# Side-chain substitutions in a minibinder against dephospho-CoA kinase

The starting design was a 92-residue minibinder modelled with two helices lying against dephospho-CoA kinase from Lactobacillaceae.

Target sequence: MRIIGITGGIASGKSTVSNYLIRCGYSVVDADHVARQVVAPGTRGLKKIVQTFGPQILTDDGRLDRQKLGQVVFNSPNQLQRLNEILQPLIRQEIIRQLTALQRTDHQLIFLDAPLLFEQHYDTLCDLVMVVVVSPAIQLKRLMKRNQLTVEQAEARIKSQLPLGTKKTLADLVIDNDSTIARTEQQVQQWLDNVQ

Starting binder: GKLSKKERKKLAILDEENAELVAMHNQKHLAYTILKGPNGDNDSDSDEGLSEEEKKEKRELRKLYKMHDKGMDKNMNAIAARYQKKLDAVDQ

Structure prediction before any mutation:
């Protein structure tokens, strides 16, 4: 069993690759989905958040109140740090738990999809890393359209990411998502064929 | 290609700026992800087929996204300005 990390820059279209792998029948652990799981009702994560920020960050039906917690953490760097100190170990522990559980199946390949794979050090959980890339011009255009940003805003977001050149140096495989979905999927399939 | 002392100092400053931007992005990404909720991952512009309550929830989430993005812009601009001052000082 091998664990393959999937990452890519903002607006690179990493989901094209992940969606293809899911359609092929592979197991994909999604780090963003795990983050939401660890703070769902009844979880230790939500209990720790309530202990830290108070019960007013819950809705009447016991779910996380997105507006109230957002107001607390987006207005205070210190409160944002407290939230992340709760989240980071819980997310990592749950990723490890899910990968370990899949290890007990007859799967040859398991995928870990994480936008911040390197930045959160999830690459240390992986045997190989796949980086989805897109040309700078296309990345900028896609981000501007997706988030309705000016050129200046979109450029600033791209600069807040680990540089693409650094990600490429760390990658075992680079998937080019400049063209059609079919061509991106073909690159993934060719790699899958080679590792078997 | 041997780099000058000024060039090495500027590269170090740019590396520090990138590390600070990445750290800020990491901090905001986790909060943003949990605050989006299940529907935030499927952010369509279309209101087709949505109830009035669903339309209201979609509008509230978009307000949260805009607040987060505006805060992100402010933080990134402050970081960029601080590091630009350091870069300017190298040329003096």
């Amino acid at each position: 069993m091998r664990i393959i990390g999937i990452t890519g820059g903002i607006a690179s279209g990493k989901s094209t690759v992940s969606n293809y792998l899911i359609r092929c029948g592979y197991s994909v652990v999604d780090a963003d989905h795990v983050a939401r799981q660890v703070v769902a009702p009844g979880t230790r994560g939500l209990k720790k958040i309530v202990q830290t920020f108070g019960p007013q960050i819950l809705t009447d039906d016991g779910r996380l109140d997105r507006q109230k917690l957002g107001q607390v953490v987006f207005n205070s760097p210190n409160q944002l740090q407290r939230l992340n100190e709760i989240l980071q170990p819980l997310i990592r522990q749950e990723i490890i738990r899910q990968l370990t559980a899949l290890q007990r199946t007859d799967h040859q390949l398991i995928f870990l999809d994480a936008p911040l794979l390197f930045e959160q050090h999830y690459d240390t959980l992986c045997d190989l890393v796949m980086v989805v890339v897109v040309s700078p011009a296309i990345q900028l255009k896609r981000l501007m359209k997706r988030n309705q940003l000016t050129v200046e805003q979109a450029e600033a977001r791209i600069k807040s990411q680990l540089p693409l050149g650094t990600k490429k140096t760390l990658a075992d495989l680079v998937i080019d998502n400049d063209s059609t979905i079919a061509r991106t999927e073909q690159q993934v399939q060719q790699w899958l064929d080679n590792v078997q | 290609g041997k780099l000058s002392k000024k060039e090495r100092k500027k590269l170090a400053i740019l590396d520090e700026e990138n590390a600070e931007l990445v750290a800020m992005h990491n901090q905001k990404h986790l909060a943003y992800t949990i605050l989006k909720g299940p529907n935030g991952d499927n952010d369509s512009d279309s209101d087709e087929g949505l109830s009035e309550e669903e339309k209201k929830e979609k509008r509230e989430l978009r307000k949260l996204y805009k607040m987060h993005d505006k805060g992100m812009d402010k933080n990134m601009n402050a970081i960029a300005a601080r590091y630009q001052k350091k870069l300017d000082a190298v040329d003096q």

Binder helix 1 ran from target K159 and Q161 to a largely hydrophobic patch around target F74. Helix 2 reached from target Q67, past F74, to R157. Every structure and effect described here came from computational prediction, not measurement. Each mutant was compared with the parent sequence, meaning the best design up to that point.

## The hydrophobic patch and the surface around target R157

Under L35I, the binder's predicted affinity hardly moved. Leucine had touched target R66, L69 and F74 and made a backbone hydrogen bond to R66. Isoleucine lost that bond and exchanged L69 for G70, but a similarly sized aliphatic side chain apparently served about as well. The parent sequence kept leucine.

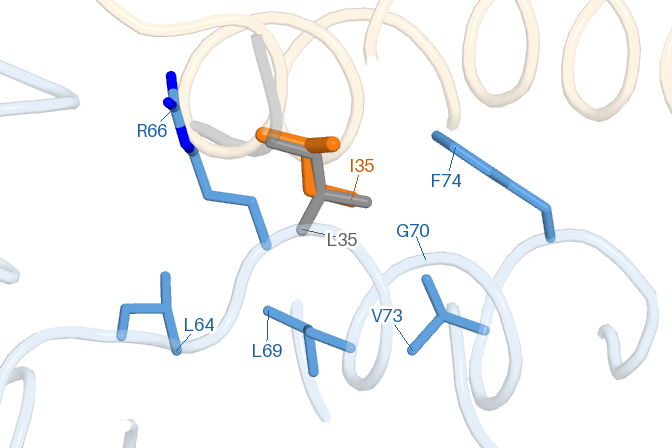
Binder L35I beside target R66, L69, G70 and F74, with the old side chain in gray, the new in orange and target residues in blue. Here and below, any dashes link polar atoms that lie close in one sampled model; the text goes by what most predictions agree on, which may be fewer bonds.

Where D73A was made, computed affinity slipped. The aspartate had formed a hydrogen bond with target Q153 and a salt bridge with R157. Alanine can form neither, which probably explained the decline, and binder M72 also lost touch with R157.

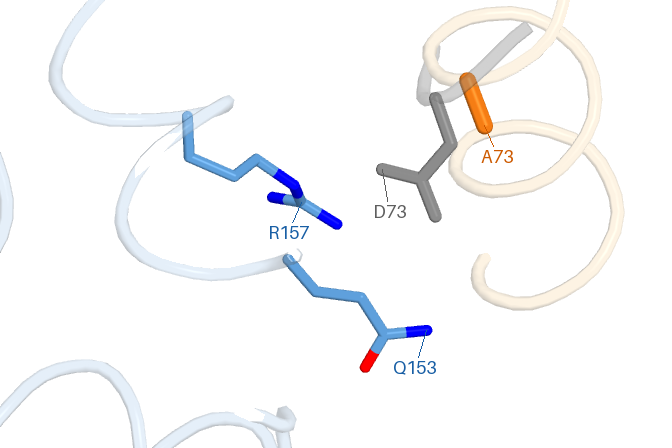
Binder D73A with target Q153 and R157.

L21F/L35F likely disfavored complex formation. Binder F21 met target S160 as leucine had, while F35 added target G70 and V73 to its neighbors. Other contacts shifted, and the hydrogen bond from binder H29 to target D32 disappeared. The larger rings may have disturbed the seating of helix 1, but neither substitution could be blamed alone.

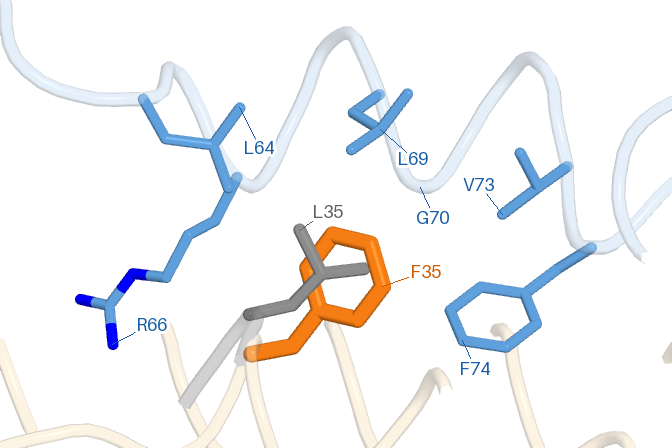
Binder L35F among target R66, G70, V73 and F74.

Under D69R, modelled affinity moved downward. The aspartate's salt bridge with target R157 gave way to two positive side chains lying close together, so repulsion plausibly replaced attraction.

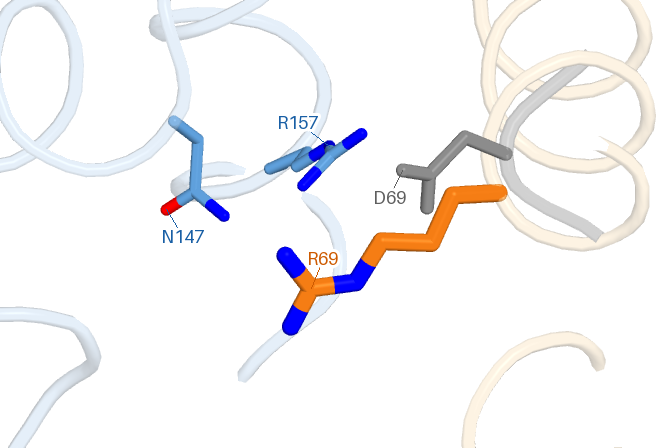
Binder D69R with target N147 and R157.

Where L21D/D69P was introduced, predicted affinity fell sharply. Binder L21 had rested against target S160, and D69 had paired with target R157. The mutant could not be placed reliably on the target, leaving no new contacts to interpret. Proline removes the charge and tends to break helices, but the new aspartate may also have contributed.

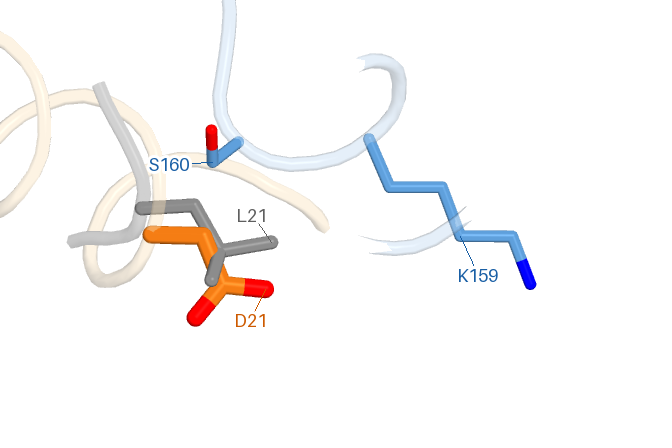
Binder L21D with target K159 and S160.

L35H was predicted to disfavor complex formation strongly, and its bound arrangement was too uncertain to read. Leucine had lain against target L69 and F74. Since isoleucine was tolerated there, a reasonable inference is that the polar histidine ring suited this oily patch poorly.

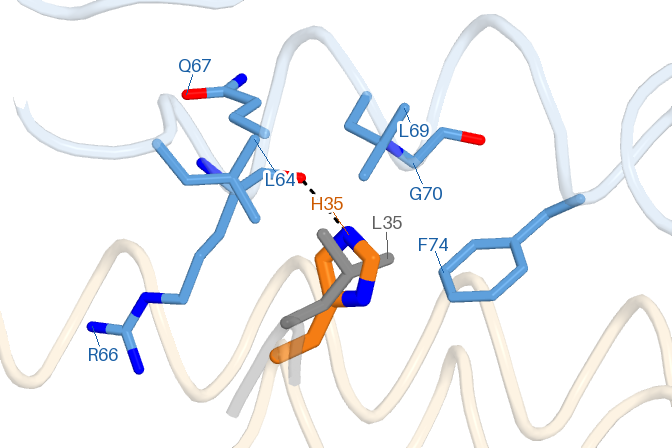
Binder L35H with target R66, L69 and F74.

## Helix 1 near target D32 and L80, and its neighbors on helix 2

Under H29R/A31S, expected affinity declined. Arginine turned histidine's hydrogen bond with target D32 into a salt bridge and stayed against P115 and L116. Binder A31 had sat against target F74, whereas serine only grazed F74, L80, L83 and N84. Whatever the salt bridge offered, the pair was a net loss.

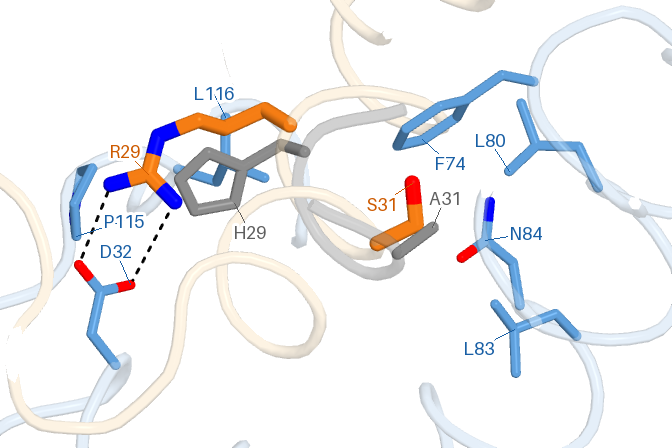
Binder H29R/A31S with target D32, F74, L80, P115 and L116.

Where A31S was made alone, computed affinity also slipped. Serine again made only glancing contact with target F74 and its surroundings, suggesting that a hydroxyl was unwelcome in this mostly nonpolar spot. This substitution was thus enough to cause a decline, while the effect of H29R stayed unresolved.

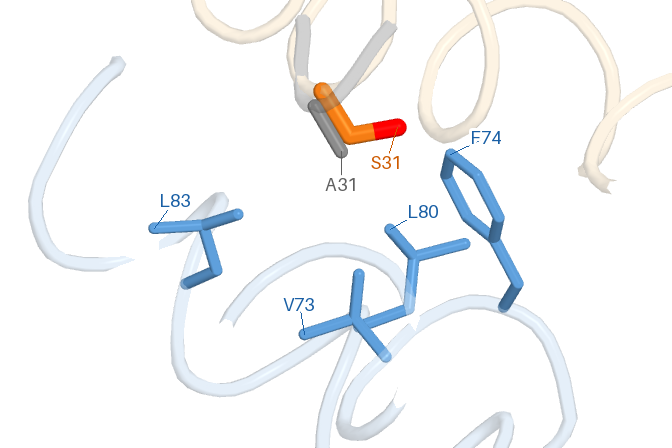
Binder A31S among target V73, F74, L80 and L83.

Q27M/M76F likely favored complex formation, and this mutant became the parent sequence. Binder M27 kept glutamine's contacts with target L80 and N84, including the backbone hydrogen bond, and added Q81. At binder position 76, contact shifted from target A156 and R157 to S160. Binder E60 also gained a salt bridge with target R66. Methionine may have suited L80 better than a polar amide did, though the two substitutions were not tested separately.

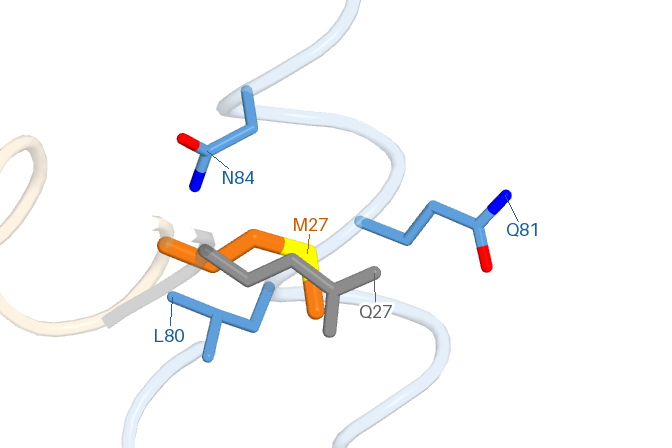
Binder Q27M with target L80, Q81 and N84.

Under A31M, predicted affinity moved steeply downward. The longer side chain met target L69 and V73 instead of F74, and binder I34 lost contact with target A35. Together with the serine result, this suggested that position 31 needed to be both small and nonpolar.

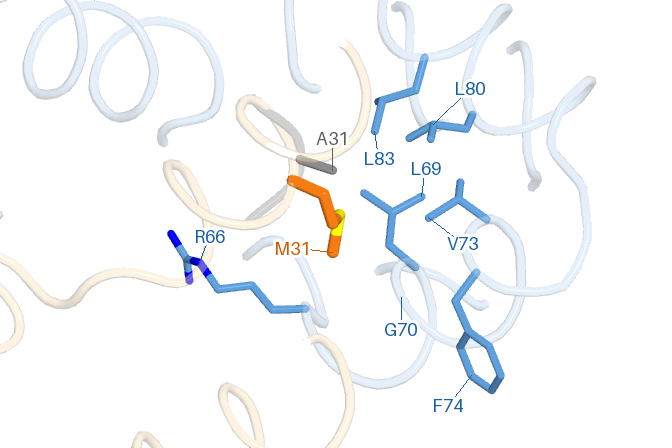
Binder A31M among target L69, V73, F74 and L83.

Where E57R was made, modelled affinity dropped. The glutamate had formed a salt bridge with target R66 in the parent sequence, but arginine found no lasting partner. Binder E60 and L61 lost their contacts with R66 too, consistent with that target residue preferring acidic neighbors.

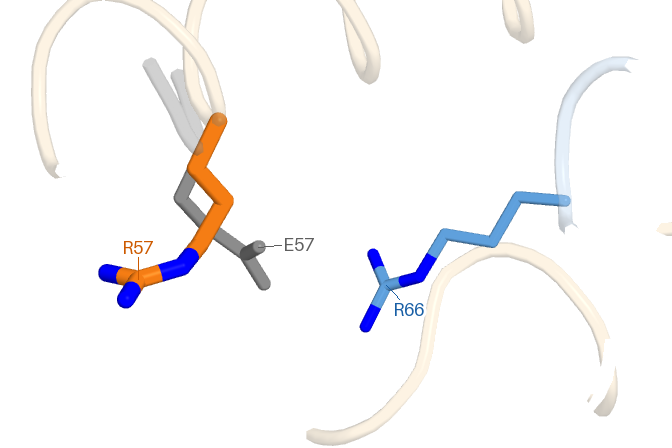
Binder E57R with target R66.

M27F/F76W was expected to disfavor complex formation heavily. Binder F27 retained methionine's contacts with target L80, Q81 and N84, while W76 merely brushed target S160, where phenylalanine had rested. Binder E60 lost its bonds to target R66 and Q67. Extra bulk may have shifted the helices, but the contacts did not reveal which substitution was responsible.

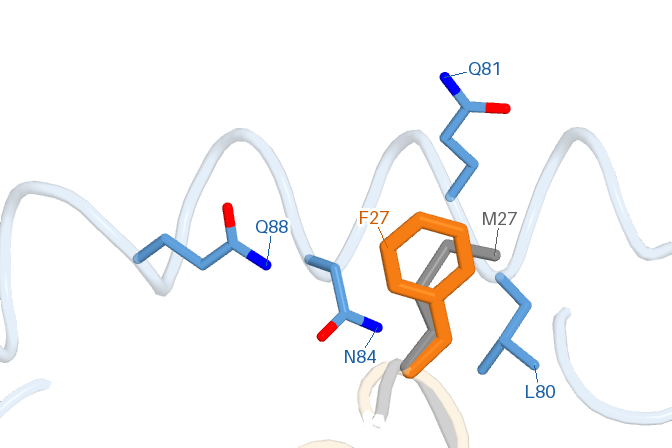
Binder M27F with target L80, Q81, N84 and Q88.

## The middle of helix 2

Under H68N, computed affinity stayed about level, and the parent sequence kept histidine. Asparagine lay against target F74 just as histidine had, so this contact did not appear to require a ring.

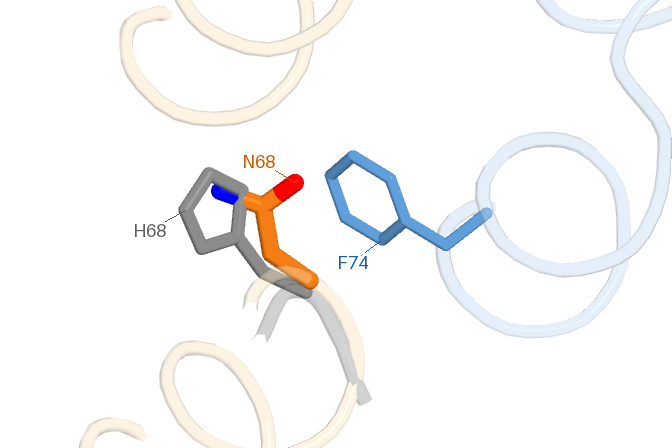
Binder H68N with target F74.

Where M72Y was made, predicted affinity climbed, and the substitution was carried forward. Both side chains contacted target R157, but an aromatic ring can offer arginine's positive charge a favorable flat face, which may explain the gain. Among other shifts, binder F76 reached target K159, while binder M24 parted from target P77.

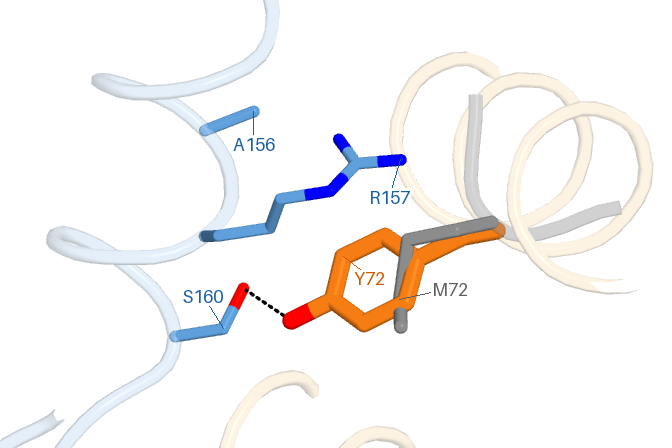
Binder M72Y with target A156, R157 and S160.

Y65K likely promoted complex formation and was also kept. Tyrosine had made no consistent target contact, whereas lysine lay against target N147 and donated a hydrogen bond to its backbone. Its long, flexible side chain plausibly supplied the necessary reach. Binder N26 also traded contact with target E119 for a hydrogen bond to Q120.

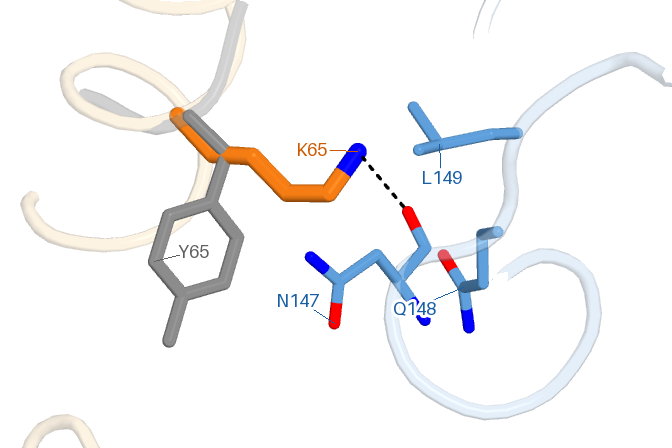
Binder Y65K with target N147, Q148 and L149.

## The whole interface

The best design overall carried Q27M/Y65K/M72Y/M76F and was predicted to bind far better than the starting design.

Final binder: GKLSKKERKKLAILDEENAELVAMHNMKHLAYTILKGPNGDNDSDSDEGLSEEEKKEKRELRKLKKMHDKGYDKNFNAIAARYQKKLDAVDQ

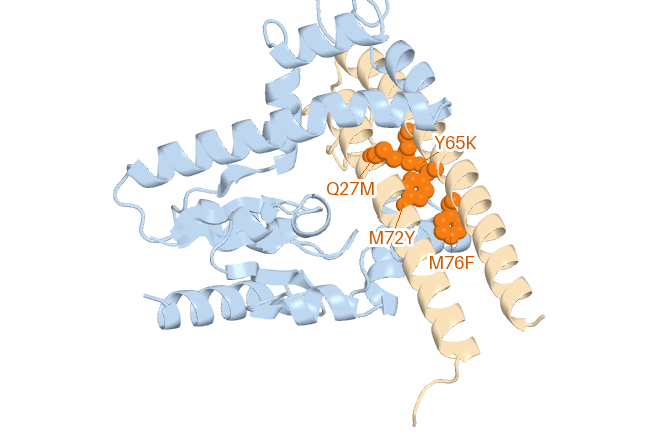
The final complex, with the target in pale blue, the binder in pale orange and side chains that differ from the start as orange spheres.

On binder helix 1, the predictions favored a close nonpolar fit around target F74, with a small alanine at position 31 and leucine or isoleucine at 35. Methionine at binder 27 and phenylalanine at 76 were favored as a pair. Binder H25, H29 and I34 held their contacts in the final model, although none was varied on its own.

On helix 2, the predictions favored complementing the target's arginines: glutamate at binder 57 for target R66, and aspartates at binder 69 and 73 with tyrosine at 72 for target R157. Lysine was preferred at binder 65, within reach of the target N147 backbone, while binder 68 accepted histidine or asparagine.

The predictions argued against removing or reversing those negative charges, placing a polar or long side chain at binder 31, or putting histidine at 35. They also disfavored the bulkier pairs L21F/L35F and M27F/F76W, and the proline-bearing pair L21D/D69P.